Scientist: The target is the ATP-dependent DNA ligase from Robinsoniella.

Target sequence, possibly one domain of the enzyme: MANEEYIVTGYIYKVRNIYSLVLGRYRNGRLLYKGHITLGVSAGVIKTLVPTGRNPFSILPKGNENAIWVAHQVCTVEYIPNTKGAMRQPVFKGMRLDVYPEEVEE

Starting antibody Fv, heavy and light chains, each numbered sequentially: VH: EVKLVESGGGLGQPGGSLRLSCATSGFEFGNYIMNWARQPPGKALEWLGFIMSKLYDSTTEYSASVKGRFTISRDNSQGILYLQMNTLRAEDSATYYCARQKGRALAYWGQGTSVTVSS VL: DVLMTQTPLSLPVSLGDQASISCRFSQSLLLSGGIIYVEWYLQKSGQSPKLLIYKTSNRASGVPDRFSGSGSGTDFTLKISRVEAEDLGVYYCFQKLKDSATFGGGTKLEIK

Backbone model:
Amino acid sequence: MANEEYIVTGYIYKVRNIYSLVLGRYRNGRLLYKGHITLGVSAGVIKTLVPTGRNPFSILPKGNENAIWVAHQVCTVEYIPNTKGAMRQPVFKGMRLDVYPEEVEE
Amino acid sequence: EVKLVESGGGLGQPGGSLRLSCATSGFEFGNYIMNWARQPPGKALEWLGFIMSKLYDSTTEYSASVKGRFTISRDNSQGILYLQMNTLRAEDSATYYCARQKGRALAYWGQGTSVTVSS
Amino acid sequence: DVLMTQTPLSLPVSLGDQASISCRFSQSLLLSGGIIYVEWYLQKSGQSPKLLIYKTSNRASGVPDRFSGSGSGTDFTLKISRVEAEDLGVYYCFQKLKDSATFGGGTKLEIK
């Protein structure tokens, strides 16, 4: 299992208090889209997020048309790494108050 | 090419002030966290502080050794990082470096500028 | 600081030797759910520091594969599999926290 830091950039409401967080990381000053995380995300976490209304990605990533964009925060995700560096079976492990979003680099 | 060039070093007096500059080129300066570090002659590197990007309100943090005496600022339009050094002490004698942060790493460093504070 | 210890302070070697440098943190720095990353720098005589390893184990661009970083929790290691003359100098481990950062005391890699 790997534990890694990701930027929370937004969320997507699914149904019945099920939410996905929209993840990002910086690469050389650019914010890159890193997919979604749903497992472990509570409505309580969503209530702490502050909407901004602004898509932070240069191109709207597919599957995020209904995203609610938020002030950036950092979270920890646990997952099974593959050889391509993608997250397999990711689980939200909590928000990080001890890391600035711009310090989260690929 | 990322380039960082420190200047403004020289001889200072105890209790006096100096202002160091770090001229940058080859990147979008305002988007990066910038750091200052120093190295007294023959001694280890010492981190001094950082200033966040303009996107995050240019918040600063300092090491305990310089907090209250040194101030980091930035001119994002000119791409210049500053270190204002007040209330100089002999132990501030060192080579001073600016560095651009990537993630948490200090990935790019200038060549340094020397400060000597007379005793 | 008292929170980080780099060892050894001096590491005399012959060319071709394997070298190993350690950086340790106090357990009190482990935050709940926190991840400690260590960076490694080489400073050659008369030069600025250069980044070797970031996020504990990733080589920076242009760094030879004889350099490897490893560790987790509070214990971190830099290894050089076969020391070459260009590797001589002072090595520093580094950790950045939200509101502070620390360099290790340095390790001078030098010829016996």
């Amino acid at each position: 299992m790997a534990n890694e830091e990701y930027i929370v950039t937004g969320y997507i409401y699914k149904v019945r208090n099920i939410y996905s967080l929209v993840l990002g990381r910086y690469r050389n000053g650019r914010l890159l889209y890193k997919g979604h995380i749903t497992l472990g995300v509570s409505a309580g976490v969503i209530k702490t997020l502050v909407p901004t209304g602004r898509n932070p990605f240069s191109i709207l990533p597919k599957g995020n048309e209904n995203a609610i964009w938020v002030a950036h925060q950092v979270c920890t995700v646990e997952y099974i790494p593959n050889t391509k560096g993608a997250m397999r079976q990711p689980v939200f492990k909590g928000m990080r108050l001890d890391v600035y979003p711009e310090e989260v680099e690929e | 090419e990322v380039k960082l060039v420190e200047s403004g070093g020289g001889l200072g007096q105890p209790g006096g002030s100096l202002r160091l500059s770090c001229a940058t080129s080859g990147f979008e300066f305002g988007n990066y966290i910038m750091n200052w570090a120093r190295q007294p002659p023959g001694k280890a590197l010492e981190w001094l502080g950082f200033i966040m990007s303009k996107l995050y309100d240019s918040t600063t943090e300092y090491s305990a050794s310089v907090k209250g005496r040194f101030t980091i600022s930035r001119d994002n339009s000119q791409g210049i990082l500053y270190l204002q050094m007040n209330t100089l002490r002999a132990e501030d004698s060192a080579t001073y470096y600016c560095a651009r942060q990537k993630g948490r790493a200090l990935a790019y460093w200038g060549q340094g500028t020397s400060v000597t504070v007379s005793s | 600081d008292v929170l980080m210890t780099q060892t050894p302070l001096s590491l005399p070697v012959s060319l071709g030797d394997q070298a190993s440098i350690s950086c340790r943190f106090s357990q009190s720095l482990l935050l709940s759910g926190g991840i400690i990353y260590v960076e490694w720098y080489l400073q050659k005589s008369g030069q600025s520091p250069k980044l070797l390893i970031y996020k504990t184990s990733n080589r920076a661009s242009g760094v030879p594969d004889r350099f490897s970083g490893s560790g987790s929790g509070t214990d971190f290691t830099l290894k050089i599999s076969r020391v070459e003359a260009e590797d001589l100098g002072v090595y520093y481990c580094f950790q950045k926290l939200k509101d502070s950062a620390t360099f290790g005391g340095g390790t001078k890699l030098e010829i016996k």

Every structure and every effect discussed here is a computed prediction, and no laboratory binding measurement stands behind any of it. The first design carries the heavy-chain replacement R104G, in CDR-H3. What happens?

Colleague: Predicted affinity falls sharply. In the starting design, heavy Arg104 forms a salt bridge with the target's Glu5 and lies against its Val99 and Glu103, although the target's Arg96, also positive, is close by. The model gives no dependable placement for Gly104, so its new contacts can't be described. A likely reason for the drop is that glycine has no charge to pair with Glu5. The starting design remains the working design.

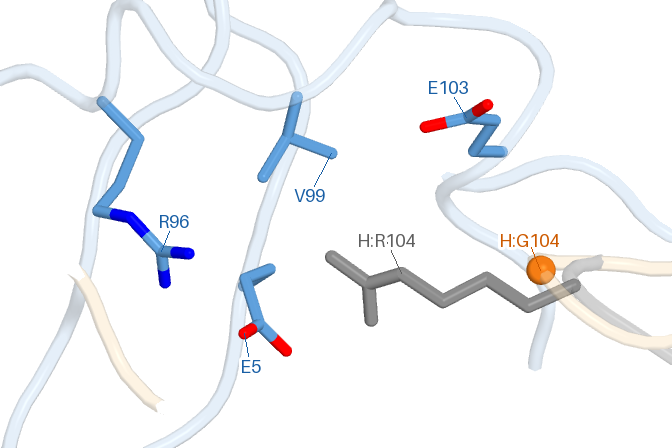
Heavy R104G, with the old side chain in gray, the new one in orange and the target's Glu5, Arg96, Val99 and Glu103 in blue. Each close-up shows one of several predicted models, with close polar atoms joined by dashes; the description keeps to bonds found in a majority of the models.

Scientist: Also in CDR-H3, the next design has heavy K102F. How does phenylalanine fare in place of lysine?

Colleague: The predicted effect is strongly negative. Heavy Lys102 rests against the target's Glu105, and Phe102 still does, so the listed contacts alone don't account for the loss. Charge may: lysine is positive and suits an acidic neighbor, while phenylalanine is neutral and greasy. Lys102 stays in the working design.

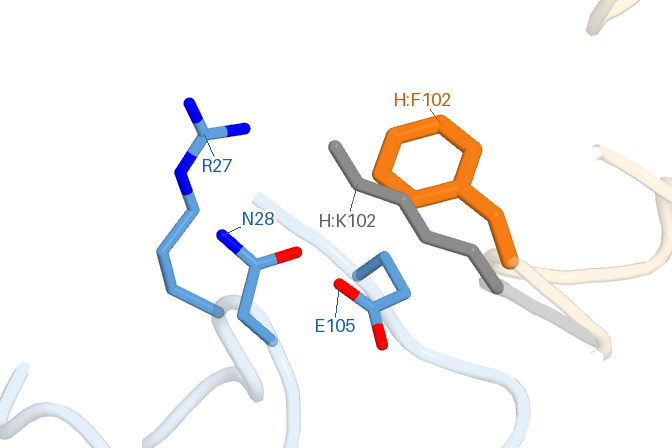
Heavy K102F, shown with the target's Arg27, Asn28 and Glu105.

Scientist: In CDR-H2, heavy M52R puts a long, charged side chain where a nonpolar one was. What is the result?

Colleague: Computed binding goes up. Heavy Met52 lies against the target's Tyr100 and Glu102. Arg52 keeps both contacts and adds a salt bridge with Glu102, which probably explains the gain, since opposite charges now meet. This replacement is carried forward, so the working design now has Arg52.

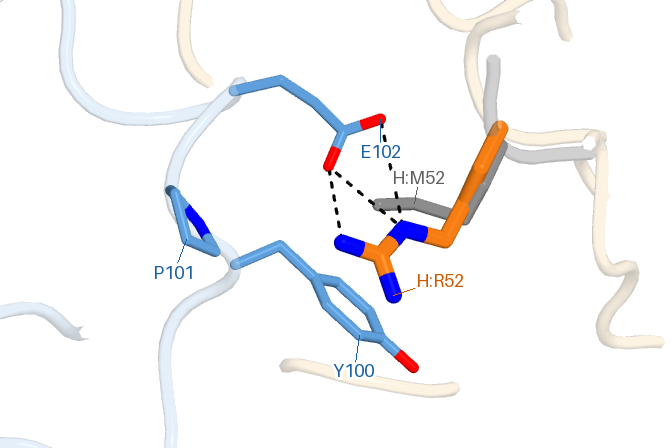
Heavy M52R, shown with the target's Tyr100, Pro101 and Glu102.

Scientist: Staying in CDR-H2, consider heavy Y56E on top of Arg52. What does it do?

Colleague: It costs a great deal: predicted affinity is far lower. Heavy Tyr56 hydrogen-bonds to the target's His72 and covers part of Pro101 and Glu102. No trustworthy position emerges for Glu56. The replacement removes an aromatic ring and places a negative charge near the target's own Glu102, a plausible source of the trouble. Tyr56 is kept.

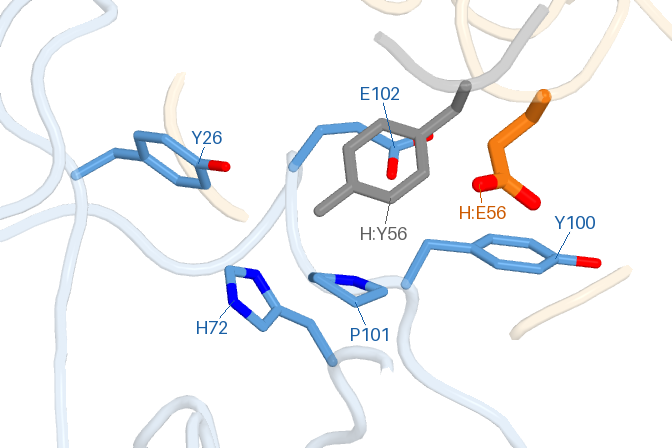
Heavy Y56E, shown with the target's Tyr26, His72, Tyr100, Pro101 and Glu102.

Scientist: Heavy Y56N tries a small, neutral, polar side chain at the same position. Does the outcome differ?

Colleague: No, computed binding again goes down by a large margin. Asn56 does hydrogen-bond to the target's Glu102, but the contacts with His72 and Pro101 disappear. Elsewhere, heavy Arg52 gains a hydrogen bond to Tyr100, while heavy Tyr32 loses its contacts with Asn28 and Gly29. One polar contact seems a poor exchange for a broad aromatic side chain. The working design is unchanged.

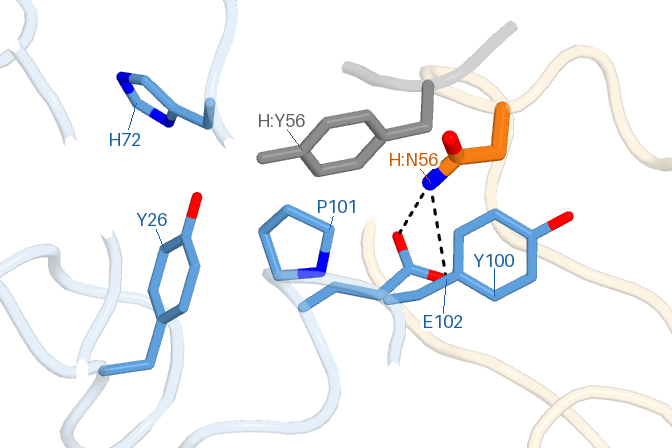
Heavy Y56N, shown with the target's Tyr26, His72, Tyr100, Pro101 and Glu102.

Scientist: Back in CDR-H3, heavy R104N offers a polar side chain instead of bare glycine. What do the predictions say?

Colleague: Predicted affinity drops steeply here too. Arg104 has its salt bridge with the target's Glu5 and its contacts with Val99 and Glu103; Asn104 can't be placed reliably. Asparagine is polar but uncharged, so, as with glycine, the missing positive charge is the simplest explanation. Arg104 stays.

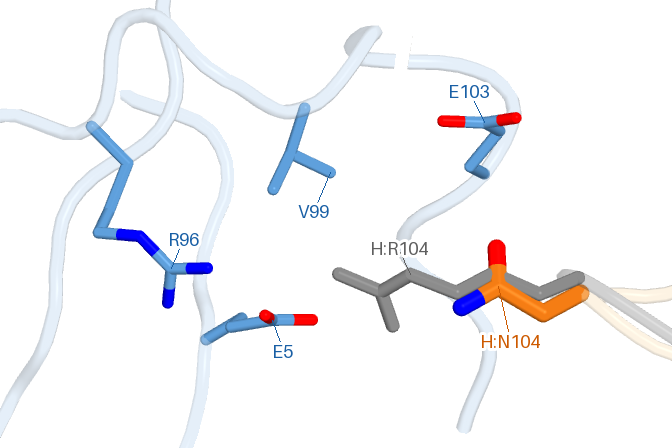
Heavy R104N, with the variant laid onto the earlier design's pose, beside the target's Glu5, Arg96, Val99 and Glu103.

Scientist: Turning to the light chain, Y37F in CDR-L1 removes just a hydroxyl group. Does that matter?

Colleague: Yes, the predicted effect is negative. Even so, light Tyr37 has only marginal contact with the target's Asn3 and Glu5, and Phe37 retains a slight touch on Glu5 alone. Contacts this thin don't really explain the loss. The working design keeps light Tyr37.

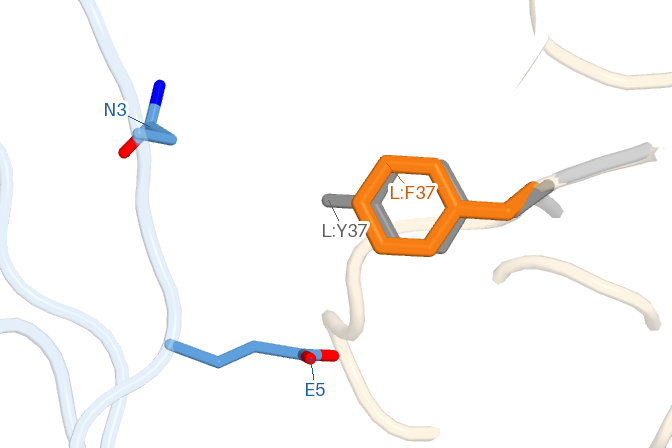
Light Y37F, shown with the target's Asn3 and Glu5.

Scientist: In CDR-L3, light D99N swaps a negative side chain for a neutral one of similar size. What changes?

Colleague: Very little; computed binding stays about level. Light Asp99 hydrogen-bonds to the target's Tyr100, and so does Asn99. That shared contact fits the flat result and suggests the negative charge isn't essential here. With no gain to carry forward, Asp99 remains.

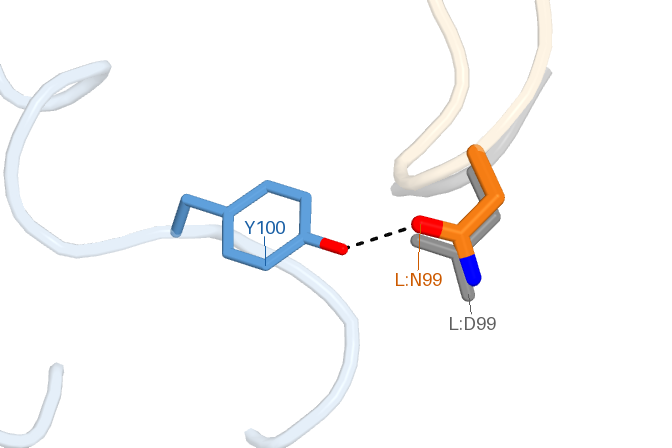
Light D99N, shown with the target's Tyr100.

Scientist: Next door, light K98W brings in a large aromatic side chain. How does that turn out?

Colleague: Predicted affinity is much lower. Light Lys98 hydrogen-bonds to the backbone of the target's Leu97 and lies against Asp98 and Tyr100. The model settles on no reliable arrangement for Trp98, so any reason is tentative, but tryptophan's bulk may be hard to fit in this spot. Lys98 stays in the working design.

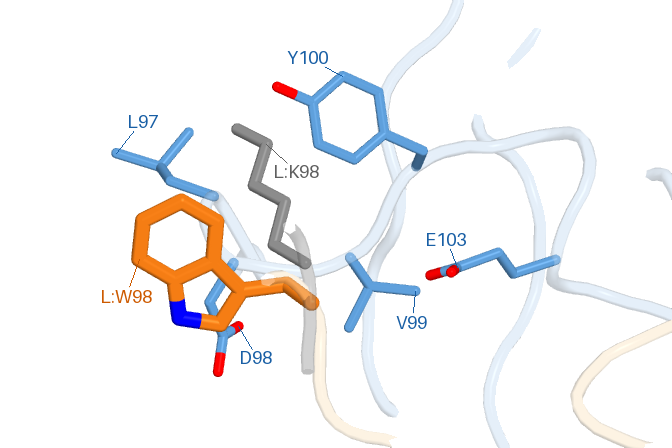
Light K98W, shown with the target's Leu97, Asp98, Val99, Tyr100 and Glu103.

Scientist: In CDR-H1, heavy Y32F takes away a hydroxyl. Which way does it go?

Colleague: Predicted affinity rises. Heavy Tyr32 hydrogen-bonds to the backbone of the target's Asn28 and rests against Asn28 and Gly29. Phe32 gives up the hydrogen bond but keeps the other contacts. Perhaps the bond was worth less than the cost of burying a polar group. The working design now carries Phe32 alongside Arg52.

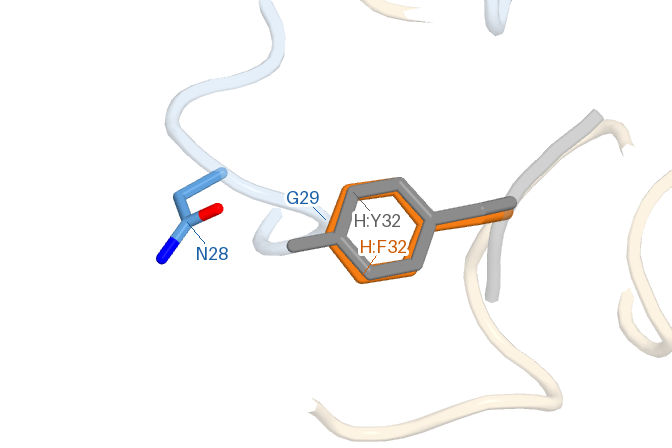
Heavy Y32F, shown with the target's Asn28 and Gly29.

Scientist: Heavy R52V puts a small nonpolar side chain at position 52. What follows?

Colleague: Computed binding goes down. Arg52 touches the target's Tyr100 and has its salt bridge with Glu102; Val52 reaches only Tyr100. Around it, heavy Ile33 loses contact with Glu103 and light Asp99 loses its hydrogen bond to Tyr100, while heavy Glu61 gains one to that same tyrosine. The lost charge pairing with Glu102 is the likeliest cause. Arg52 is retained.

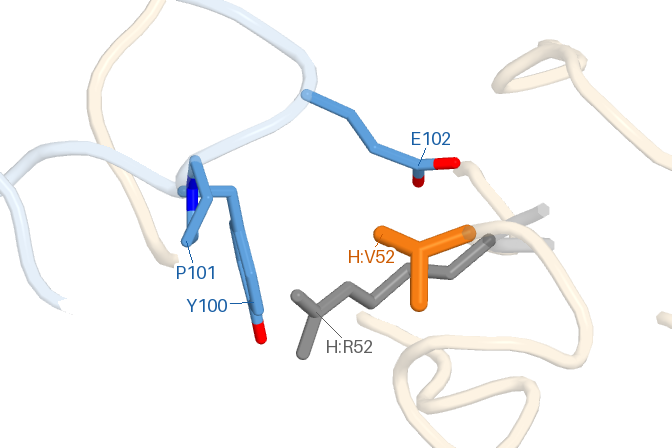
Heavy R52V, shown with the target's Tyr100, Pro101 and Glu102.

Scientist: Heavy D57G, in CDR-H2, replaces a negative side chain with none at all. What is the effect?

Colleague: It is positive in the predictions, although neither Asp57 nor Gly57 holds a lasting contact with the target. The one recorded gain is elsewhere: the backbone of heavy Gly103 hydrogen-bonds to the target's Glu105. Direct contacts therefore don't explain the improvement. Removing a negative charge may help a binder that faces so many glutamates, but that is only an inference. Gly57 joins Phe32 and Arg52 in the working design.

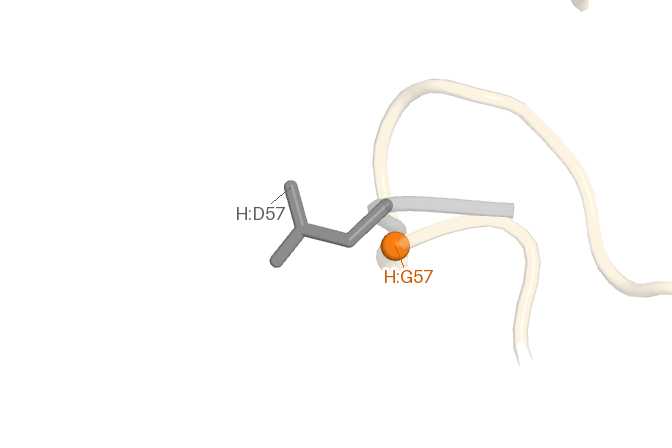
Heavy D57G, where no target residue is close enough to be drawn.

Scientist: Heavy F50M, also in CDR-H2, trades an aromatic side chain for a flexible nonpolar one. Is it tolerated?

Colleague: Not well: predicted affinity falls. Both Phe50 and Met50 lie against the target's Tyr100. Around them, heavy Asn31 loses its hydrogen bond to the backbone of Gly29, the backbone of heavy Ser53 loses its bond to Glu102, and heavy Tyr56 no longer touches His72. New contacts from heavy Glu61 to Tyr100 and from light Lys98 to Asp98 and Val99 don't make up for this. An aromatic ring may simply suit Tyr100 better. Phe50 stays.

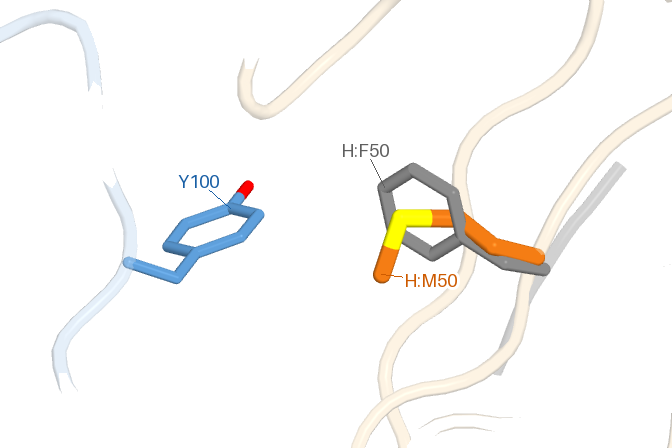
Heavy F50M, shown with the target's Tyr100.

Scientist: Light K98Y places a different aromatic side chain at position 98. Where does that leave the design?

Colleague: Roughly where it was, with no clear change in computed binding. Lys98 hydrogen-bonds to the backbone of the target's Leu97 and touches Leu97, Asp98 and Tyr100. Tyr98 loses that bond but touches all three and Val99, and its backbone hydrogen-bonds to Tyr100. Two other bonds vanish, from heavy Gly103 to Glu105 and from light Asp99 to Tyr100. Gains and losses seem to balance, and Lys98 is kept.

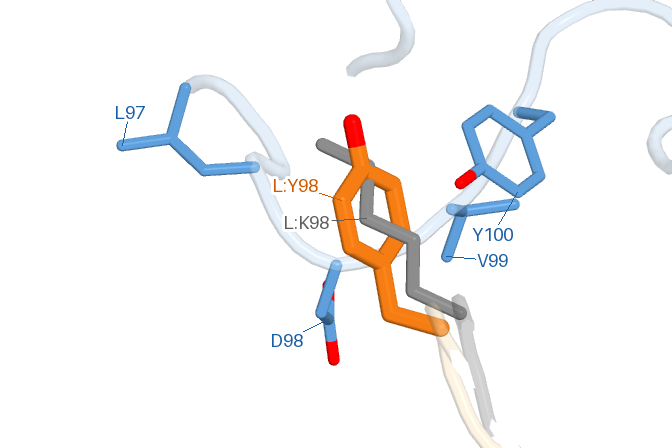
Light K98Y, shown with the target's Leu97, Asp98, Val99 and Tyr100.

Scientist: Heavy F32E puts a negative charge at position 32 in CDR-H1. What is its effect?

Colleague: Strongly negative, by prediction. Phe32 rests against the target's Asn28 and Gly29, whereas Glu32 keeps no lasting contact. Heavy Asn31 also lets go of Gly29, and heavy Ile33 of Glu103. A charged side chain is probably a poor substitute for a nonpolar ring in this contact. The working design keeps Phe32.

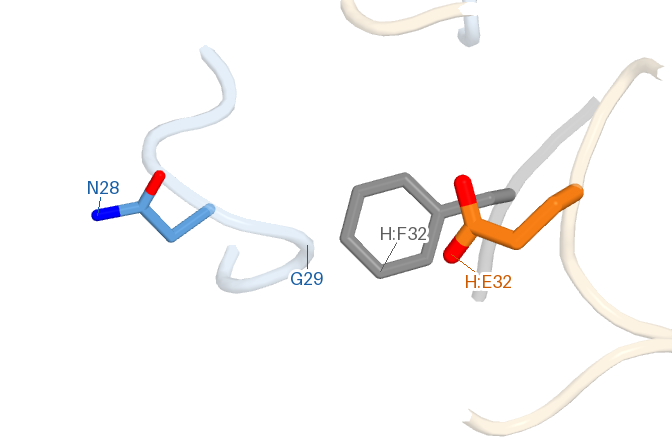
Heavy F32E, shown with the target's Asn28 and Gly29.

Scientist: And light K96N, in CDR-L3, which replaces a positive side chain with a neutral polar one?

Colleague: Predicted affinity is far lower. Light Lys96 forms a salt bridge with the target's Glu103; Asn96 only grazes that residue, and light Lys98 loses contact with Leu97. Losing the charge pair is the natural explanation. Lys96 stays.

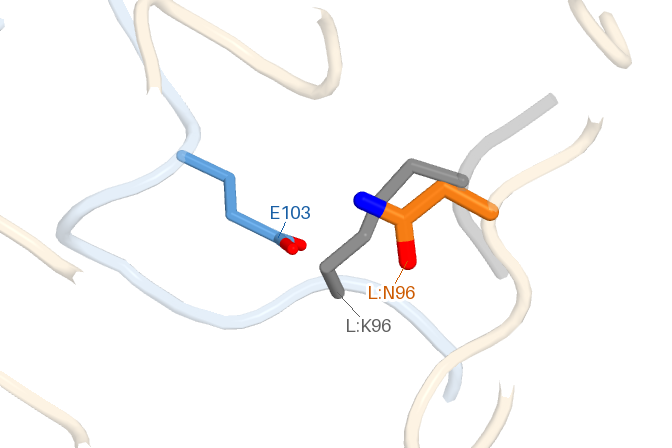
Light K96N, shown with the target's Glu103.

Scientist: Which design is the overall best, then?

Colleague: The working design as it stands, with heavy Y32F/M52R/D57G relative to the start. Its predicted affinity is far higher than the starting design's, and each replacement brought a gain when it was added.

Final design, heavy and light chains: VH: EVKLVESGGGLGQPGGSLRLSCATSGFEFGNFIMNWARQPPGKALEWLGFIRSKLYGSTTEYSASVKGRFTISRDNSQGILYLQMNTLRAEDSATYYCARQKGRALAYWGQGTSVTVSS VL: DVLMTQTPLSLPVSLGDQASISCRFSQSLLLSGGIIYVEWYLQKSGQSPKLLIYKTSNRASGVPDRFSGSGSGTDFTLKISRVEAEDLGVYYCFQKLKDSATFGGGTKLEIK

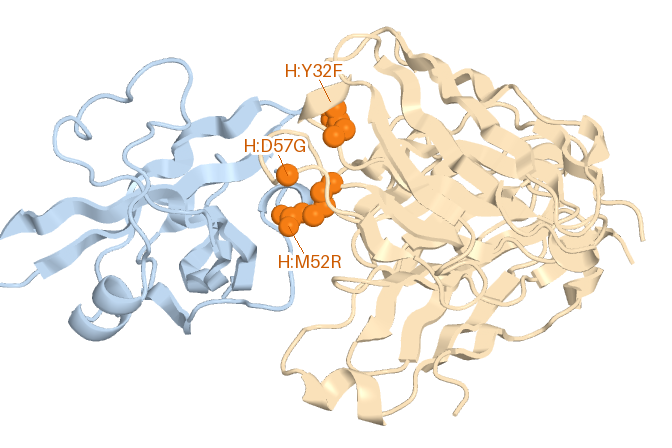
The whole final complex, with the target in pale blue, the binder in pale orange and the side chains that differ from the start as orange spheres.

Scientist: What does this target want from a binder?

Colleague: Above all, the predictions favor positive charge facing its glutamates. Heavy Arg104 pairs with Glu5, heavy Arg52 with Glu102 and light Lys96 with Glu103, and every uncharged replacement tried for these three lowers computed binding. Heavy Lys102, beside Glu105, also resists replacement by phenylalanine. Light Lys55 forms a salt bridge with Glu4, but no replacement tests it.

Aromatic side chains matter on the heavy chain. Position 56 favors tyrosine, which reaches Tyr26, His72, Pro101 and Glu102 in the final model; glutamate and asparagine both fail there. Position 50 favors phenylalanine over methionine against Tyr100, and position 32 favors phenylalanine over tyrosine beside Asn28 and Gly29.

The light chain is more permissive in places. Position 98 accepts lysine or tyrosine but not tryptophan, and position 99 accepts aspartate or asparagine. Position 37 favors tyrosine over phenylalanine, for reasons the contacts leave unclear.

What to avoid is negative charge at heavy 32 or 56, and the loss of a positive charge that faces a glutamate. Heavy Gly57 is a reminder that a position without direct contact can still shift the prediction, here for reasons that remain uncertain.